User: What is the target, and where does the binder sit?

Model: The target is FliS, a flagellar secretion chaperone from Desulfovibrionales. The site spans several of its helices and a loop, with a hydrophobic center and charged edges. A 63-residue minibinder lies across it, mainly through its second helix. All structures and binding effects here are predicted, not measured.

User: Here is the target sequence: MYSNAARAYFSTKVNTTSQEELVVMLFEAAIKFLEQAKIKIEEKDYQEKGNAISKTLDIIAELDSSLNTERGGEVAQNLHALYQFCQSRLLMANLKMDVQIIDEVIGMLKEVGSAFAEVIQSQKLK

And here is the starting binder: MLTKKEREKIYREIGILLVILFLVQGILFRRQGKNKEEIRKELKKLGVPSEVIEEVLEFIDKI

What happens with leucine 23 to valine together with glutamine 25 to phenylalanine?

Model: Both sit in binder helix 2, where Leu23 rests on target Val119 and Gln25 on target Val75. The calculation strongly disfavors this candidate, so the start remains the running best. No reliable bound arrangement emerges. A shortened contact or a crowding ring could be responsible, but the two effects cannot be separated.

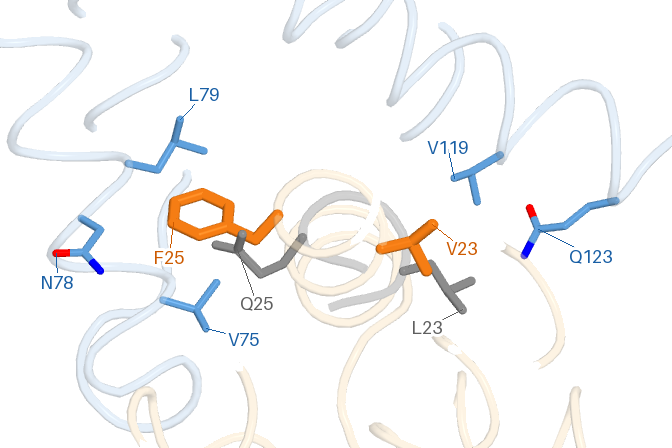
Leucine 23 to valine and glutamine 25 to phenylalanine near target Val75 and Val119, with old side chains gray, new ones orange and target residues blue. In every panel, a dashed line is a polar contact in that particular model; the text goes by what most predictions agree on, which may be fewer bonds.

User: What about arginine 31 to threonine?

Model: Binder Arg31, in helix 2, hydrogen bonds to the target's Glu111 backbone and Ser114, lies against Ala115 and forms a salt bridge with Glu118. Predicted binding is far weaker with threonine. The binder cannot be placed with confidence, probably because a short, neutral side chain cannot reproduce that polar network.

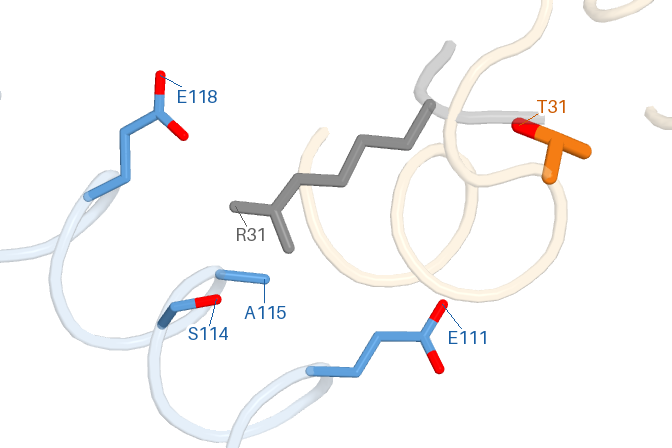
Arginine 31 to threonine, overlaid on the earlier pose beside target Glu111, Ser114, Ala115 and Glu118.

User: How does isoleucine 27 to valine fare?

Model: Ile27, also in binder helix 2, touches target Ala115 and Glu118. This candidate ranks higher and becomes the running best. Val27 keeps only the Ala115 contact. Removing a carbon may ease the fit beside Glu118, a charged residue that offers little to a hydrophobic neighbor.

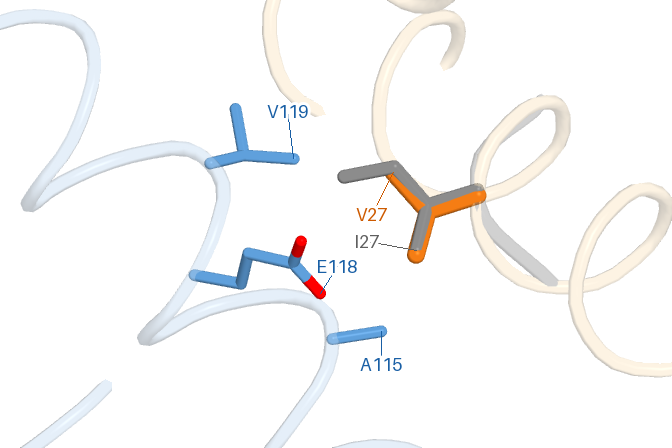
Isoleucine 27 to valine near target Ala115, Glu118 and Val119, with the old binder overlaid on the new pose.

User: With Val27 kept, what do serine 50 to aspartate and isoleucine 60 to leucine do?

Model: Both positions lie in binder helix 4, with no persistent target contact. The candidate is predicted to bind more tightly, and both mutations join the running best. Neither new residue engages the target, so contacts do not explain the gain. An effect on the binder's own fold is possible, from either mutation or both.

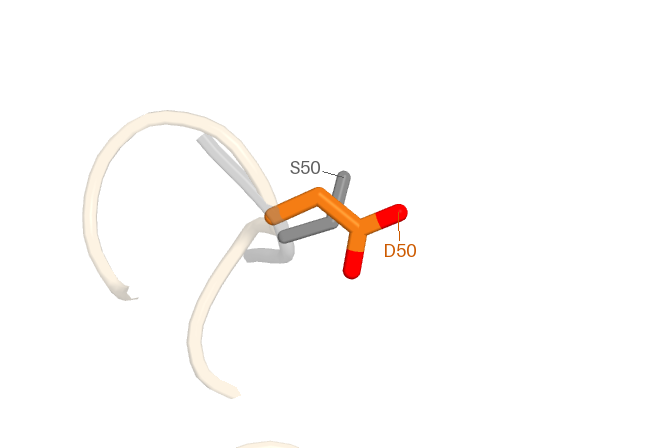
Serine 50 to aspartate, with no target residue close enough to be drawn.

User: And valine 24 to phenylalanine?

Model: Val24, in the middle of binder helix 2, nestles against target Ala115, Phe116 and Val119. This candidate ranks far below the running best. It has no dependable pose, which suggests that the space suits a compact hydrophobic group and that a ring pushes the helix away.

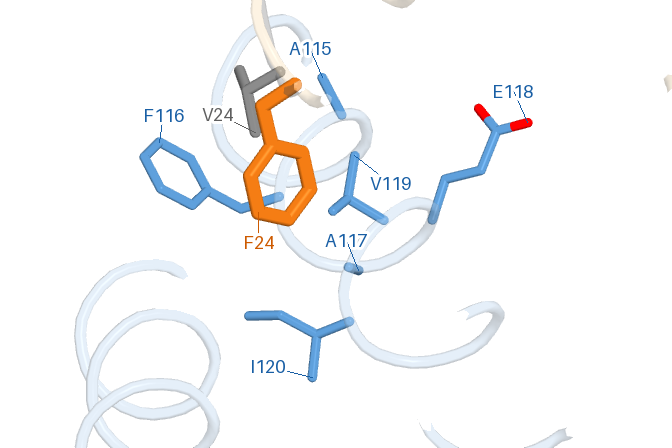
Valine 24 to phenylalanine, overlaid on the earlier pose near target Ala115, Phe116 and Val119.

User: What does glutamate 55 to aspartate do?

Model: Binder Glu55, in helix 4, makes no lasting contact with the target. Predicted binding is weaker, so glutamate stays. Asp55 makes none either, leaving the result unexplained by contacts. Aspartate's lower tendency to form helices might matter at this position.

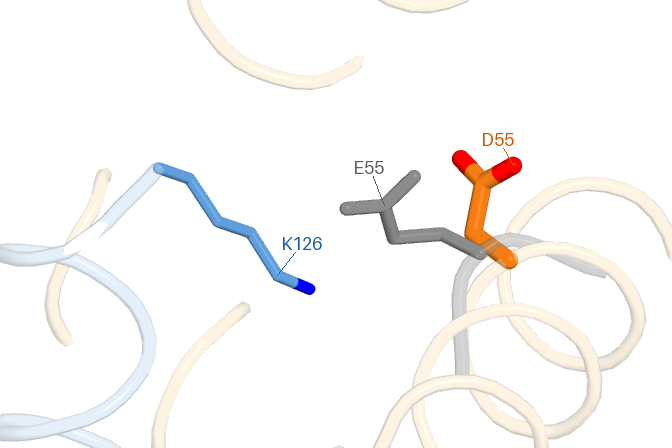
Glutamate 55 to aspartate, shown with target Lys126.

User: How about leucine 23 to tyrosine?

Model: Binder Leu23 leans on target Val119. The mutation is disfavored by the calculation and is not kept. Tyr23 still meets Val119, but the hydrogen bond from binder Tyr11 to target Gln123 disappears. The larger ring may disturb that nearby pairing.

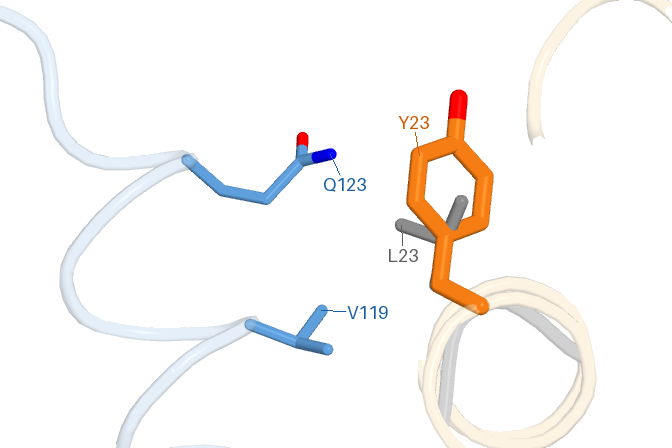
Leucine 23 to tyrosine beside target Val119 and Gln123.

User: What comes of leucine 17 to phenylalanine?

Model: Leu17, early in binder helix 2, lies against target Gln19 and Glu20. Predicted binding is essentially unchanged, and the running best keeps leucine. Phe17 touches target Val23 instead, while binder Ile14 gains a backbone hydrogen bond to target Arg71. The gains and losses seem to balance.

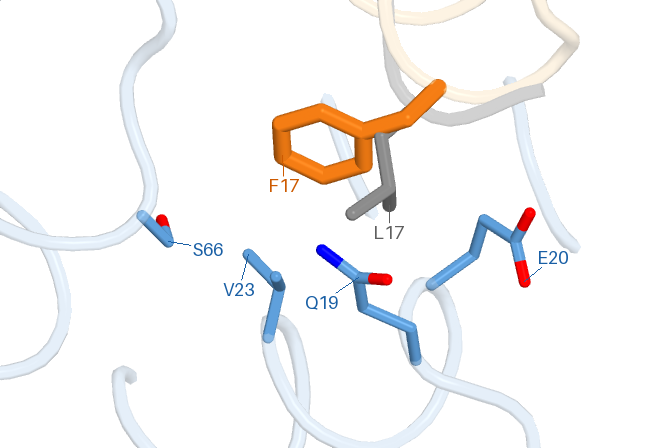
Leucine 17 to phenylalanine among target Gln19, Glu20, Val23 and Ser66.

User: And leucine 23 to phenylalanine with arginine 31 to valine?

Model: Binder Leu23 contacts target Val119, and binder Arg31 bonds to target Glu111, Ser114 and Glu118. This candidate ranks far lower and is dropped. No trustworthy complex is predicted. Losing the arginine could be enough, given the threonine result, although the ring at position 23 may contribute.

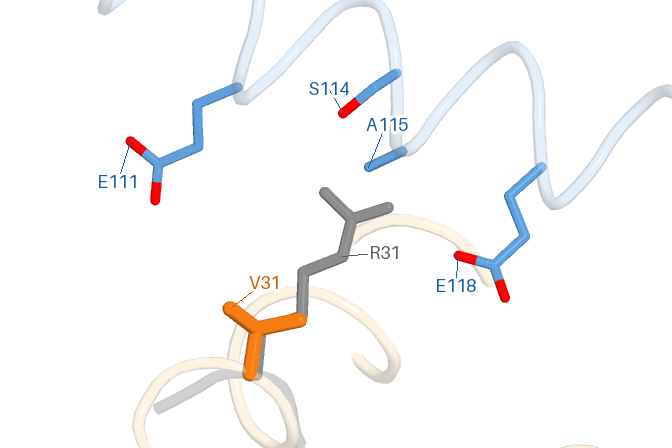
Arginine 31 to valine, overlaid on the earlier pose near target Glu111, Ser114 and Glu118.

User: What about glutamate 13 to valine with leucine 18 to lysine?

Model: Both binder residues meet target Arg71: Glu13, in helix 1, through a backbone hydrogen bond, and Leu18, in helix 2, through packing. The pair is predicted to bind much more weakly than the running best. The binder's placement becomes uncertain. Lysine could be repelled by Arg71, and valine removes a complementary negative charge, but neither mutation is seen alone.

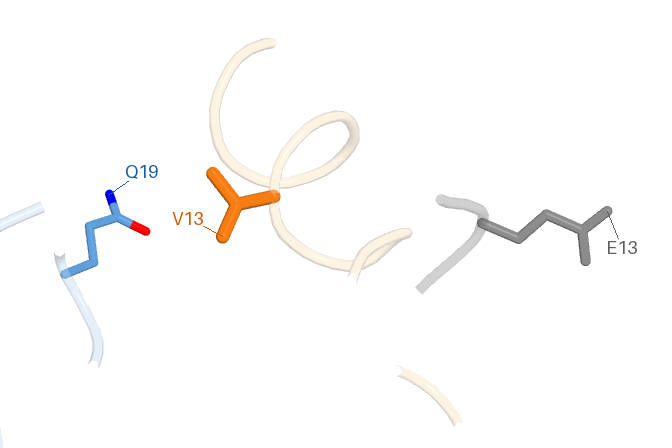
Glutamate 13 to valine, overlaid on the earlier pose with target Gln19.

User: How does arginine 31 to serine compare?

Model: Binder Arg31 reaches target Glu111, Ser114, Ala115 and Glu118. Serine is heavily disfavored by the calculation, so arginine stays. There is no well-defined binding mode. Serine can form hydrogen bonds, but it presumably lacks the reach and charge these partners call for.

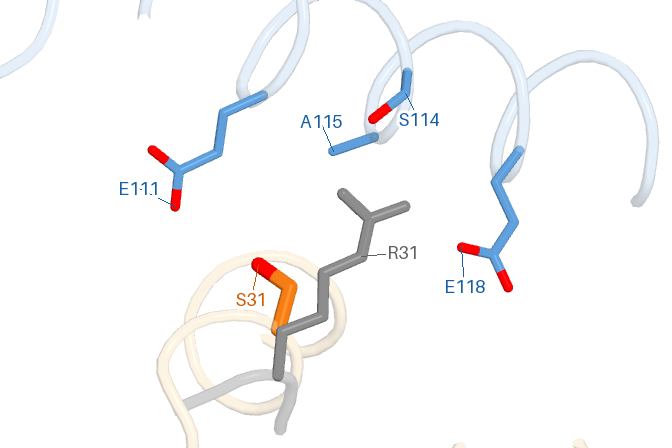
Arginine 31 to serine, overlaid on the earlier pose by target Glu111, Ser114, Ala115 and Glu118.

User: What happens with isoleucine 14 to tyrosine?

Model: Ile14, in binder helix 1, only grazes target Arg71. Predicted binding is much stronger, making this candidate the running best. Tyr14 lies against Arg71, and binder Glu13 gains a salt bridge to the same residue. Aromatic rings pair well with arginine's flat, charged end, so the tyrosine may hold it where the glutamate can reach.

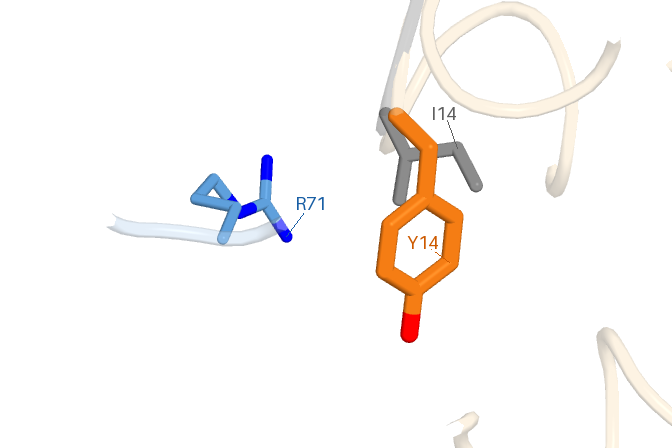
Isoleucine 14 to tyrosine beside target Arg71.

User: With Tyr14 kept, what about leucine 17 to glutamate plus leucine 23 to glutamine?

Model: Binder Leu17 touches target Gln19 and Glu20, and binder Leu23 touches target Val119. The candidate ranks about level, and neither mutation is carried forward. Glu17 merely brushes Glu20, whereas Gln23 keeps the Val119 contact and hydrogen bonds to target Gln123. The new bond may offset the lost packing, or both changes may matter little.

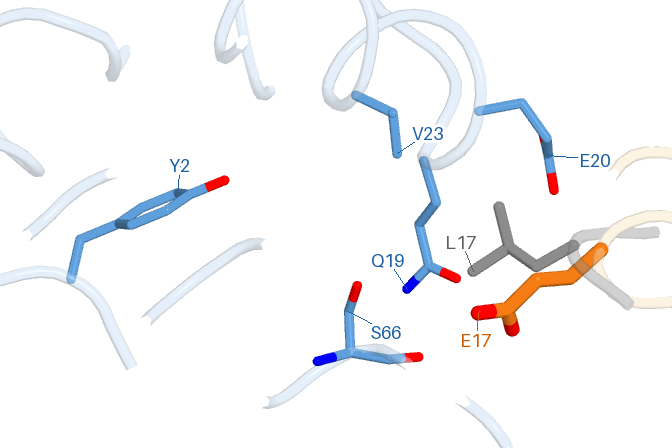
Leucine 17 to glutamate near target Gln19, Glu20 and Val23.

User: And leucine 18 to tryptophan?

Model: Binder Leu18 sits against target Arg71. Tryptophan ranks far lower, leaving the running best as it is. Trp18 contacts target Leu67, Asn68 and Gly72 in place of Arg71. Its bulk probably fits this loop poorly, even though it touches more of it.

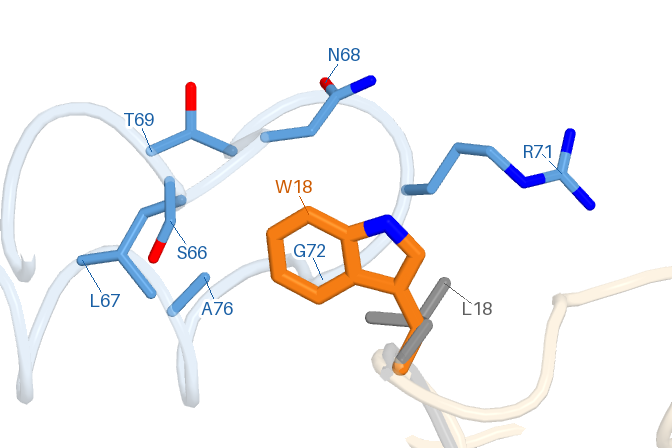
Leucine 18 to tryptophan among target Leu67, Asn68, Arg71 and Gly72.

User: What does arginine 31 to serine do now that the binder carries Tyr14?

Model: Binder Arg31 still engages target Glu111, Ser114, Ala115 and Glu118. Once again, predicted binding is far weaker, and the mutation is not kept. This time a pose is available, and Ser31 has no stable target contact. Binder Arg30 forms a salt bridge with Glu118, which apparently cannot replace the whole network.

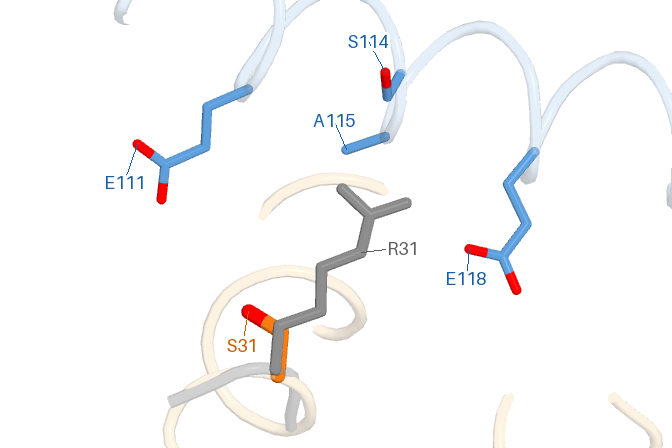
Arginine 31 to serine with target Glu111, Ser114, Ala115 and Glu118.

User: How about arginine 31 to alanine with isoleucine 63 to valine?

Model: Binder Arg31 holds that same network, and Ile63, at the binder's tail, rests on target Glu118. This candidate is predicted to bind more weakly and is set aside. Ala31 loses touch with the target, Val63 only skims target Glu118 and Ser122, and binder Arg30 again pairs with Glu118. The missing arginine is the likely cost, but the contacts do not show why the drop is smaller than with serine.

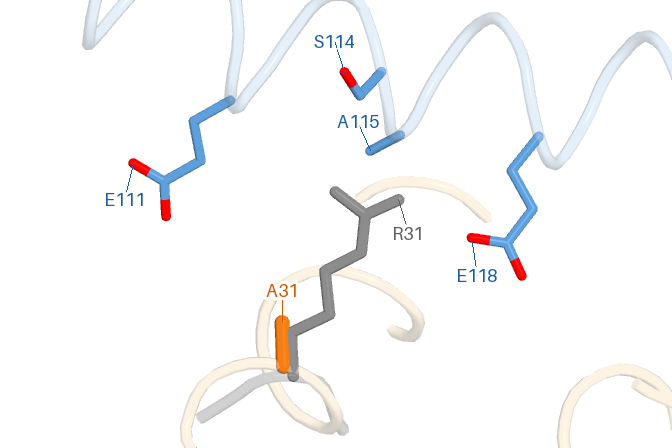
Arginine 31 to alanine near target Glu111, Ser114, Ala115 and Glu118.

User: Which design is best overall?

Model: It combines isoleucine 14 to tyrosine, isoleucine 27 to valine, serine 50 to aspartate and isoleucine 60 to leucine. It ranks far higher than the start, and its interface is predicted with confidence.

Its sequence is: MLTKKEREKIYREYGILLVILFLVQGVLFRRQGKNKEEIRKELKKLGVPDEVIEEVLEFLDKI

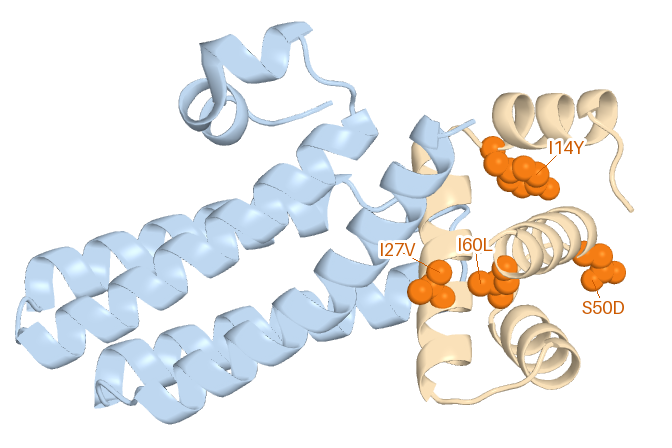
The whole final complex, with the target pale blue, the binder pale orange and side chains that differ from the start as orange spheres.

User: What does this target want from a binder?

Model: The predictions favor a hydrophobic helix with polar anchors on either side. Binder Ile20, Val24, Val27 and Leu28 cover the target patch around Ala115, Phe116 and Val119, while binder Leu21 and Phe22 meet target Val75. Compact valine is preferred at positions 24 and 27.

On one side, the calculation favors a long, positive arginine at binder position 31, facing target Glu111, Ser114 and Glu118. On the other, it favors surrounding target Arg71 with the binder's aromatic Tyr14, acidic Glu13 and aliphatic Leu18. Binder position 17 appears tolerant. Away from the interface, Asp50 and Leu60 are favored as a pair, and glutamate outranks aspartate at 55.

The predictions argue against replacing Arg31 with a short side chain, and against large rings at binder positions 18, 23 and 24.